# Designing a helical minibinder for the FAT domain

A helical protein surface poses a chemical problem for a binder. Its nonpolar side chains offer area to bury, but the charged and polar groups among them give up water at a cost. The target here, the focal adhesion kinase targeting (FAT) domain of a bony vertebrate protein, presents such a mixture, with leucines, methionines and alanines lying among lysines, arginines and aspartates.

Target sequence: MLWDDIPEPEFPKKPQNPSQIEGTQKLLNKDLANLISKMRLAQQNSGTSLSSEFQRQMLTASHALAVDAKNLLDAVDQAKLQANLAKPCSE

The starting binder has 69 residues and three helices.

Starting sequence: SDLREERRAAARKLERIIREIEASSSGGSSSSRRRRLKRALERLLAVLKSGNPSMSDFYAALIEIQNAL

Predicted structure:
């Protein structure tokens, strides 16, 4: 798989509470694009003195992505709880 | 110079996030997505701890994260 052939990925939108979830989805898309950018830079610079710096930036971007992915799932869970209480108030 | 140290630090941070996902979602309504994200992050963790990580391994882990959500 070649870097140049991979389109800019985007997380699918699955809004349950639109304002909170859309915000976290946009942040995730930014994190994803940033991580891919650092991966490309690290690969392009793998034989240079800059390789370590871009790999370190990949690590930082990976952490940001992981944090924001968790926050999205928390927001989705929270939105589903809110919707269940409002819509099918069975308990 | 310090890349191995940075990878280990990043790995510990990622492990913490994985534990937080498991703990915060133990009774959650999106348990299958949390399991998939957990597995995807564990794949990313393995790539970070690898002595010679390839970019295709990173992309595979990234795609799994995208698919988990």
């Amino acid at each position: 798989m070649l870097w140049d052939d991979i389109p800019e990925p985007e997380f699918p939108k699955k809004p349950q509470n639109p304002s909170q979830i859309e915000g976290t989805q946009k942040l995730l898309n930014k994190d994803l694009a940033n991580l891919i950018s650092k991966m490309r830079l690290a690969q392009q610079n793998s034989g240079t003195s800059l390789s370590s710096e871009f790999q370190r930036q990949m690590l930082t971007a990976s952490h940001a992505l992981a944090v924001d992915a968790k926050n999205l799932l928390d927001a989705v869970d929270q939105a589903k709880l809110q919707a269940n209480l409002a819509k099918p108030c069975s308990e | 110079s310090d890349l191995r140290e940075e990878r280990r630090a990043a790995a510990r941070k990622l492990e913490r996030i994985i534990r937080e996902i498991e703990a915060s979602s133990s009774g959650g309504s999106s348990s299958s997505r949390r399991r998939r994200l957990k597995r995807a992050l564990e794949r990313l963790l393995a790539v970070l701890k690898s002595g010679n990580p390839s970019m295709s391994d990173f992309y595979a882990a990234l795609i799994e994260i995208q698919n988990a959500l």

All structures and outcomes below reflect a computer model's view of the interface, and none is a laboratory measurement. Each variant carries one or two edits to the binder and is compared with the parent sequence, the best design up to that point.

## Variant 1: L37M

Compared with the parent sequence, L37M produces tighter predicted binding. On binder helix 2, leucine and methionine both lie against target A69 and L73. Nearby, binder I21 gains contact with target L73 and binder R33 with target V76, while binder S30 loses its hydrogen bond to target D77. The flexible, unbranched methionine may let this nonpolar patch settle more closely. The edit is carried forward.

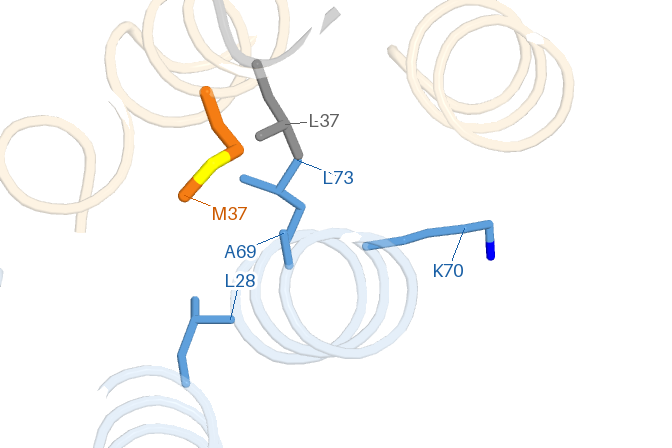
L37M near target A69 and L73, with the old side chain gray, the new one orange and target residues blue. In every panel, a dashed line is a polar contact in that particular model; only those that persist from model to model count as bonds in the text.

## Variant 2: F58W

As a result of F58W, predicted affinity increases. Phenylalanine on binder helix 3 touches target M39 and M58. Tryptophan keeps these partners and also reaches target L35, L59 and S62, so its larger ring probably fills nonpolar space that phenylalanine leaves open. W58 joins the parent sequence.

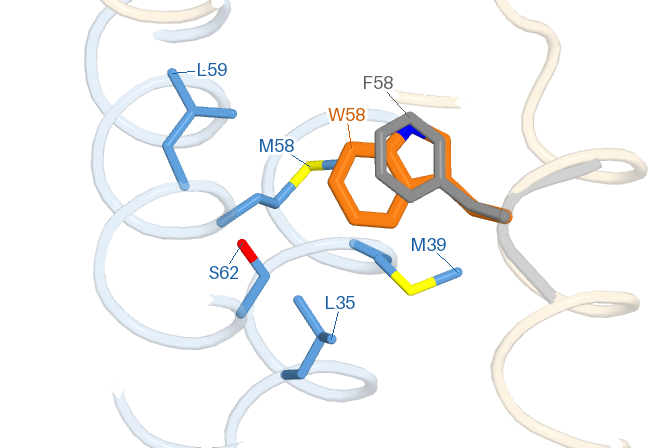
F58W with target L35, M39, M58, L59 and S62.

## Variant 3: S31W

S31W is predicted to be affinity-neutral. The serine, in the loop between binder helices 1 and 2, only grazes target K80, and tryptophan finds no lasting partner. A large ring presumably adds little without a surface to cover. The parent sequence stands.

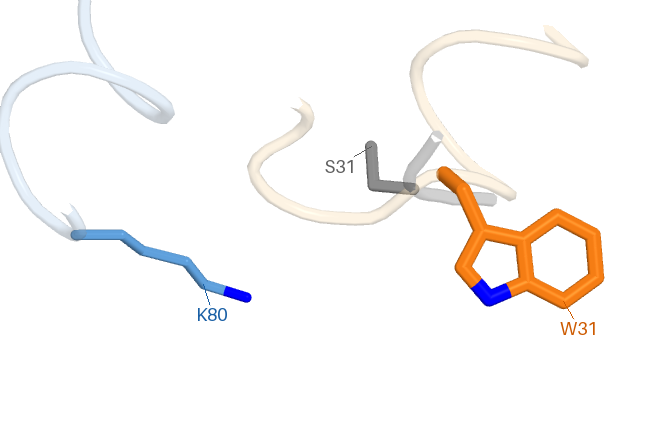
S31W and target K80.

## Variant 4: S1A and R34Q

Together, S1A and R34Q give predicted binding equivalent to that of the parent sequence. Neither residue at the binder's N terminus engages the target. On helix 2, glutamine keeps the arginine's contact with target L73 but gives up its salt bridges to D74 and D77. These pairs may be worth little because water competes for the charges. Neither edit is kept.

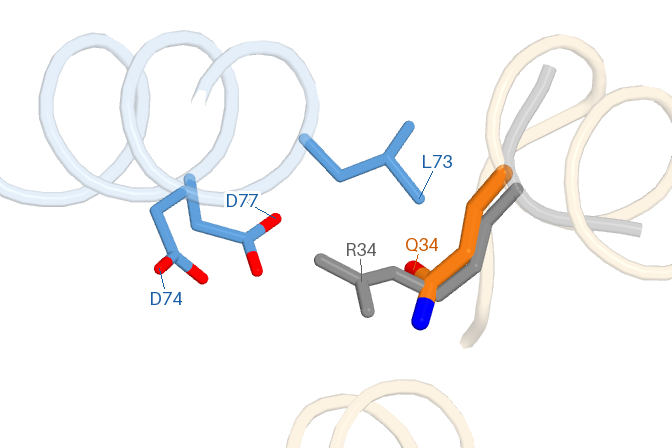
R34Q with target L73, D74 and D77.

## Variant 5: I65G

With I65G, predicted affinity decreases. Isoleucine on binder helix 3 rests against target L65, a contact that glycine cannot make. Binder W58 also loses target S62, and binder R34 its salt bridge to target D74. Lost nonpolar packing is a likely cause, and glycine may weaken the helix as well. I65 stays.

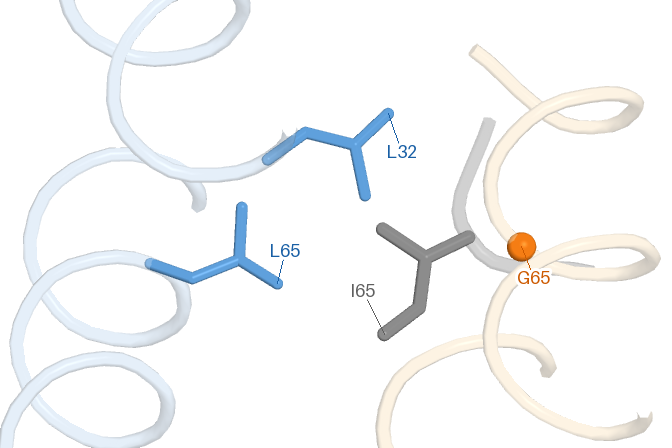
I65G with target L32 and L65.

## Variant 6: R7Q and L69Y

The pair R7Q and L69Y is classed as neutral for predicted affinity. On binder helix 1, glutamine touches target L59 as arginine does. At the binder's C terminus, leucine meets only target L28, whereas tyrosine also reaches Q25, L32 and L72 and forms a hydrogen bond with N29. Binder W58 loses target L59. The wider footprint brings no net benefit, and the pair is set aside.

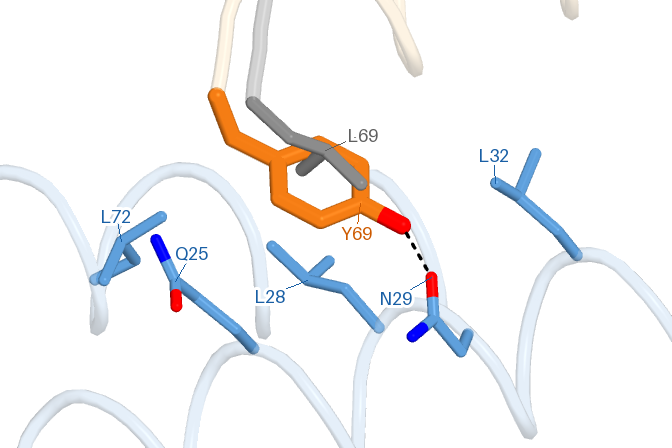
L69Y with target Q25, L28, N29, L32 and L72.

## Variant 7: E20Q and Q66L

E20Q with Q66L yields about the same modelled binding as the parent sequence. On binder helix 1, glutamine remains against target K70, suggesting that the glutamate's charge is not essential. On helix 3, leucine reaches target L32, where glutamine has no steady partner. This added nonpolar contact does not improve the pair, and the parent sequence is unchanged.

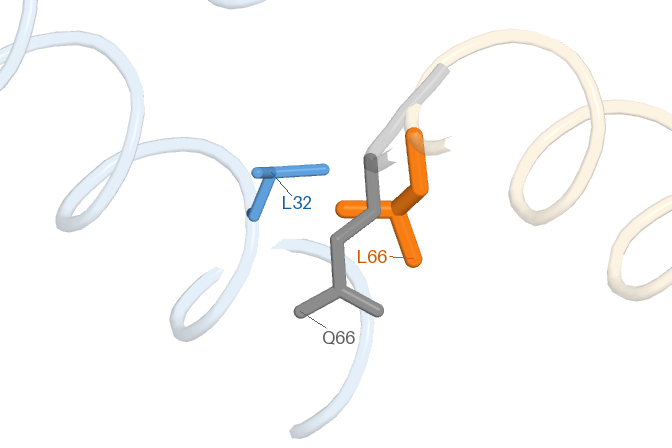
Q66L and target L32.

## Variant 8: I21V and L41A

After I21V and L41A, predicted affinity falls sharply. Valine on binder helix 1 preserves the isoleucine's contacts with target K70 and L73, but alanine on helix 2 loses the leucine's contact with target A66. Binder R34 and W58 also lose target D74 and S62, respectively. Shrinking both side chains may leave a gap at the interface or loosen the binder's own core. The loss cannot be assigned to either edit alone, and both are discarded.

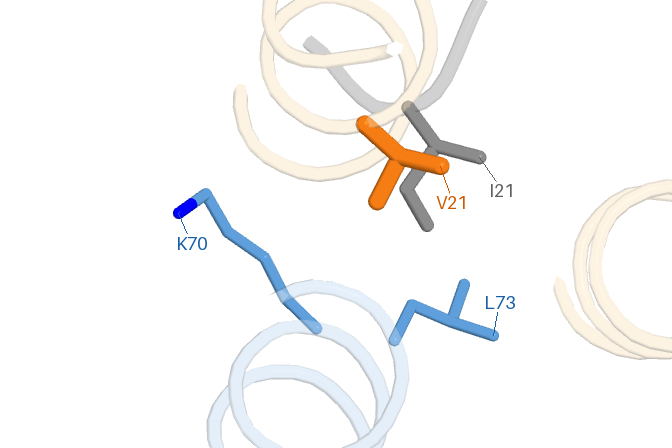
I21V with target K70 and L73.

## Variant 9: E6R

The prediction for E6R is affinity-neutral. Glutamate on binder helix 1 forms a salt bridge with target R56. Arginine still touches R56 but brings a like charge close to it. Tolerance of this reversal suggests that the pairing contributes little, perhaps because both side chains can turn toward water. E6 remains.

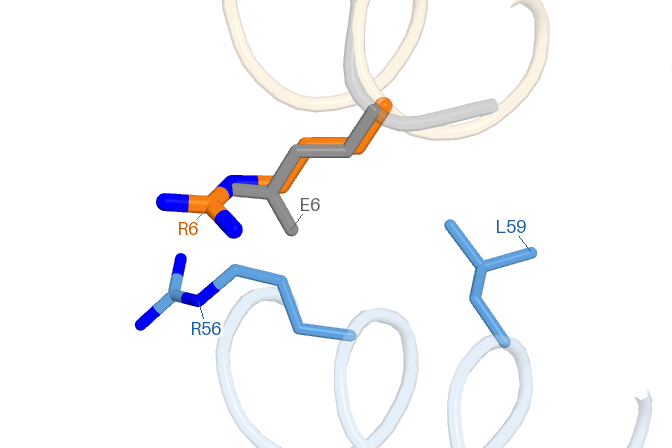
E6R with target R56 and L59.

## Variant 10: Y59V

Relative to the parent sequence, Y59V leaves predicted binding about as tight. Tyrosine on binder helix 3 covers target I36 and M39, whereas valine meets L2 and I6 near the target's N terminus. Binder L62 loses target L32. One set of nonpolar contacts may compensate for another, although a chain end is an uncertain partner. The edit is not adopted.

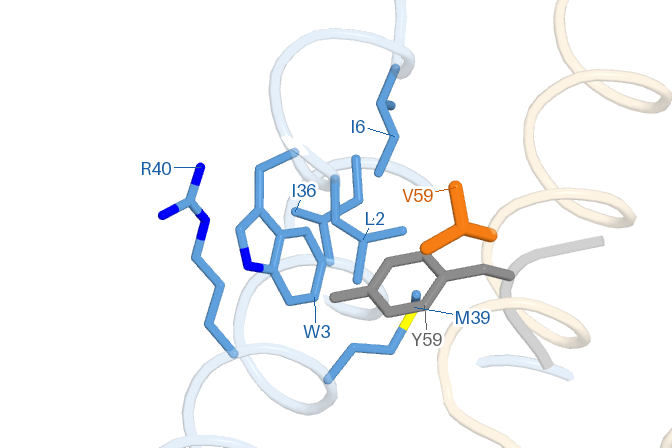
Y59V with target L2, I6, I36 and M39.

## Variant 11: R7Y

Following R7Y, predicted affinity holds. Tyrosine on binder helix 1 keeps the contact with target L59 and adds a hydrogen bond to target Q55, while binder L3 reaches target S52. The new bond may merely replace one with water. The parent sequence keeps R7.

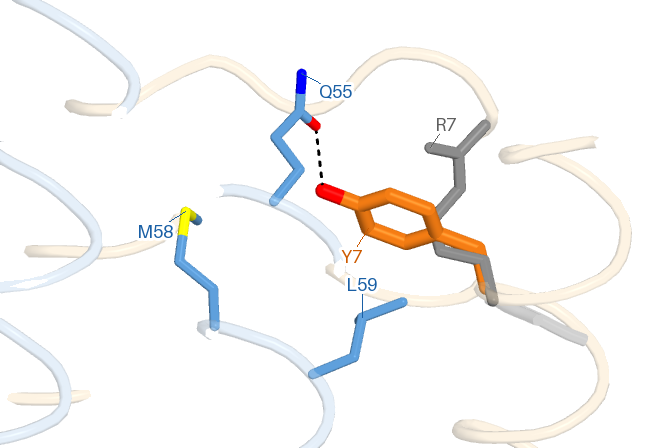
R7Y with target Q55, M58 and L59.

## Variant 12: W58D

W58D is predicted to be affinity-reducing. Of the tryptophan's partners, target L35, M39, M58, L59 and S62, aspartate retains only M39, though it adds a hydrogen bond to target Q43. Binder M55 and Y59 both lose target M39. A small, charged side chain seems poorly suited to this nonpolar patch, consistent with the gain from enlarging phenylalanine to tryptophan. W58 is retained.

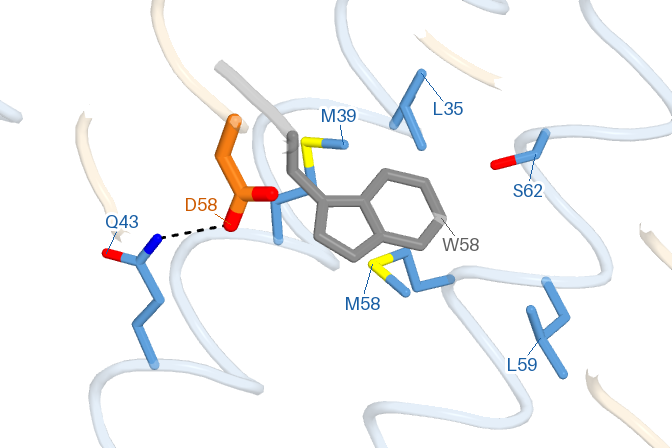
W58D with target L35, M39, Q43, M58, L59 and S62.

## Variant 13: I17V

I17V produces computed binding comparable to that of the parent sequence. Isoleucine on binder helix 1 spans target A66, V67 and K70, while the shorter valine reaches only A66. The contacts with V67 and K70 therefore appear dispensable. With no gain, the edit is dropped.

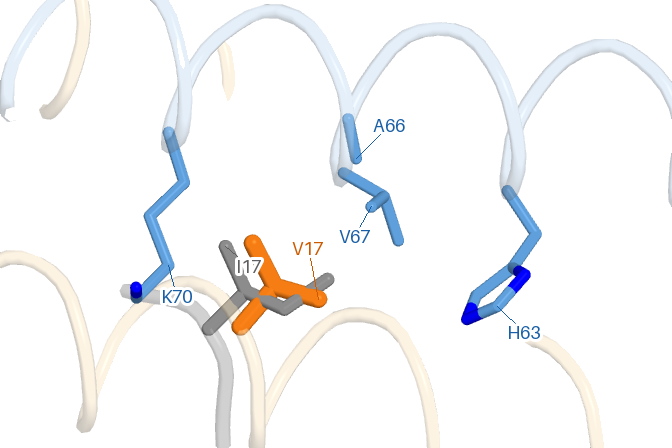
I17V with target A66, V67 and K70.

## Variant 14: Q66R and L69Q

As a result of Q66R and L69Q, predicted affinity rises. Arginine on binder helix 3 lies against target L32, which the original glutamine does not steadily reach. The new terminal glutamine keeps the leucine's contact with target L28, adds L72 and forms a hydrogen bond with N29. Binder W58 loses target L59.

Both side chains offer a carbon stretch for packing and a polar tip, which may suit this end of the site. However, L66 also reaches target L32 and Y69 also bonds to target N29, each in a neutral variant, so the contacts do not fully explain the gain. Neither edit can be credited separately, and both enter the parent sequence.

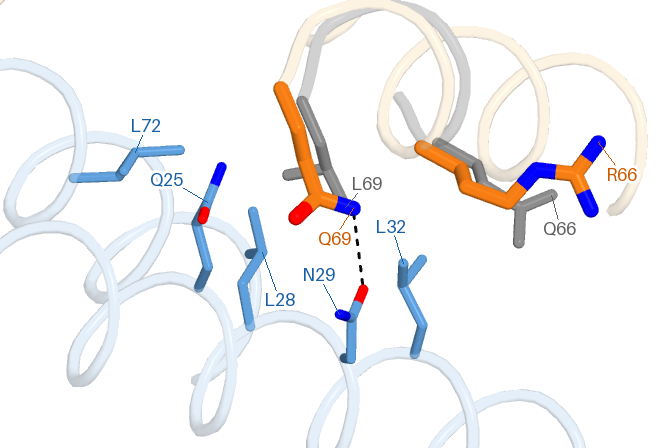
Q66R and L69Q with target L28, N29, L32 and L72.

## Variant 15: L3Y and R33I

L3Y with R33I is rated neutral for predicted affinity. On binder helix 1, tyrosine adds target L59 to the leucine's partners, Q55 and R56. On helix 2, isoleucine adds target L72 to the arginine's partners, L73 and V76. Binder Q69 loses L72, so part of the gain may be only an exchange. Neither edit is taken up.

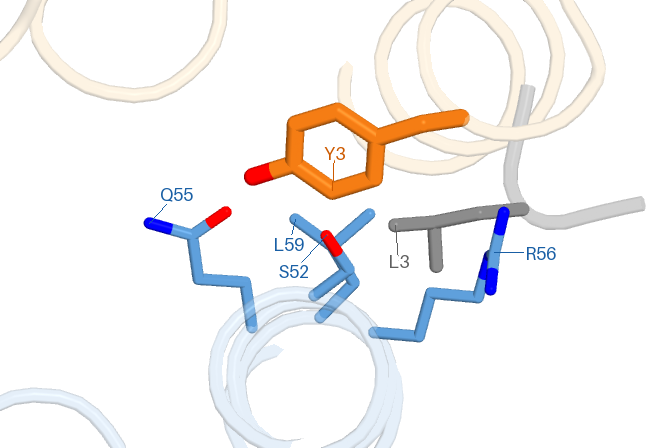
L3Y with target Q55, R56 and L59.

## Variant 16: R7Y and L44F

Against the parent sequence, R7Y and L44F give similar predicted binding. Tyrosine again touches target L59 and bonds to Q55. On binder helix 2, phenylalanine rests on target S62, which leucine only brushes. Binder W58 regains target L59, but binder L41 and L62 lose target A66 and I36, respectively. The gains and losses may cancel, and the parent sequence stands.

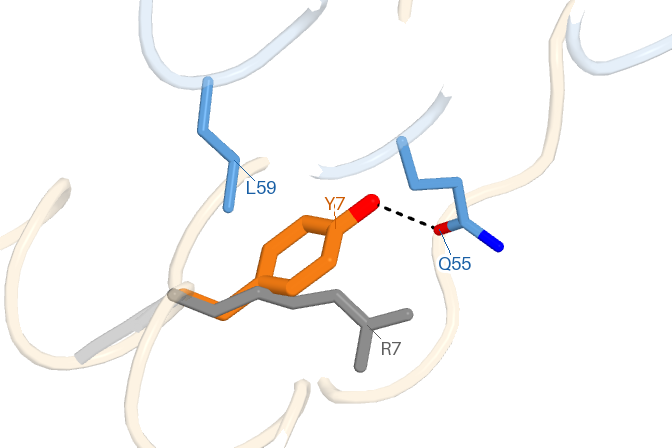
R7Y with target Q55 and L59.

## Variant 17: K13G

With K13G, predicted affinity is essentially unchanged. Lysine on binder helix 1 leans against target H63, and glycine removes that contact. Unlike the nonpolar contact lost through I65G, this one appears to contribute little. The edit is not retained.

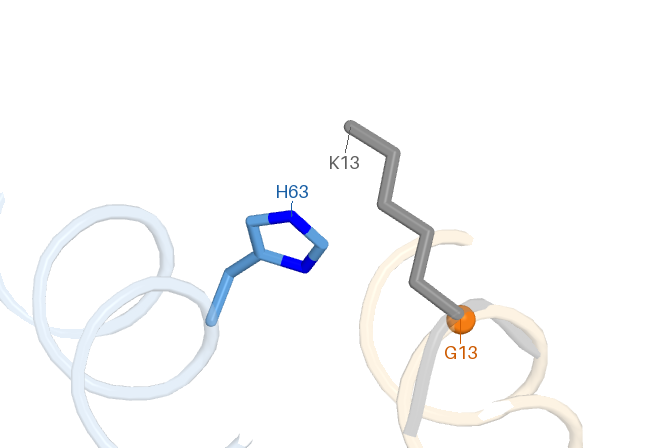
K13G and target H63.

## Variant 18: E6M and R34Q

The combination of E6M and R34Q is computed to be affinity-neutral. Methionine on binder helix 1 still touches target R56, and glutamine on helix 2 still touches target L73, but the salt bridges to R56, D74 and D77 all disappear. This supports the inference that these charge pairs are secondary. The parent sequence is kept.

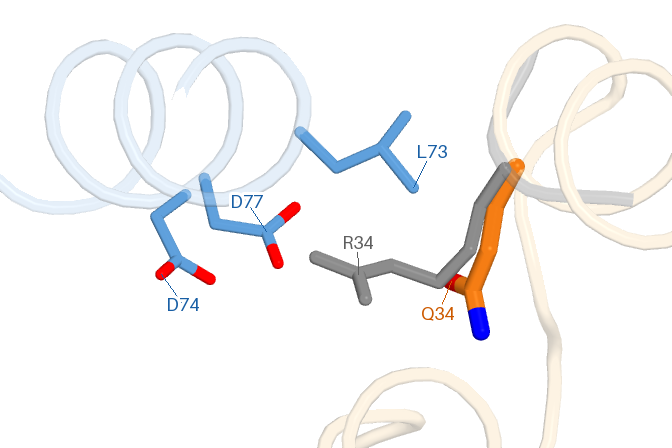
R34Q with target L73, D74 and D77.

## What the target favors

The best design is variant 14, which carries L37M, F58W, Q66R and L69Q. It is predicted to bind far better than the starting design, and its interface is modelled with confidence.

Final sequence: SDLREERRAAARKLERIIREIEASSSGGSSSSRRRRMKRALERLLAVLKSGNPSMSDWYAALIEIRNAQ

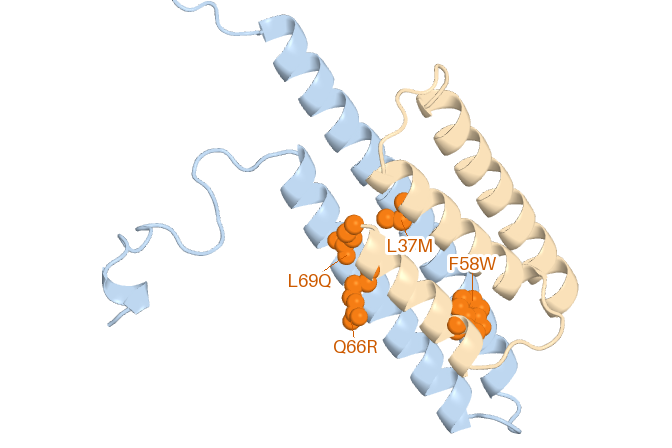
The final complex, with the target pale blue, the binder pale orange and the side chains that differ from the start as orange spheres.

The predictions favor nonpolar packing from binder helices 2 and 3. Position 58 does best with tryptophan, against target L35, M39 and M58. Position 37 prefers methionine to leucine over target A69 and L73, and position 65 is better with isoleucine against target L65 than with glycine. Binder M55 and L62, though never edited, extend this nonpolar face. At the C terminus, the favored pair is R66 and Q69, with long, polar-tipped side chains covering target L32, L28 and L72 and bonding to N29.

The predictions argue against a small, charged residue at binder position 58, glycine at 65 and, most strongly, shrinking I21 and L41 together. They show little dependence on the salt bridges to target R56, D74 and D77, and no net reward for the aromatic residues tried at binder positions 3, 7, 31, 44 and 69. What they favor is a well-filled nonpolar center, with freedom in the polar residues around it.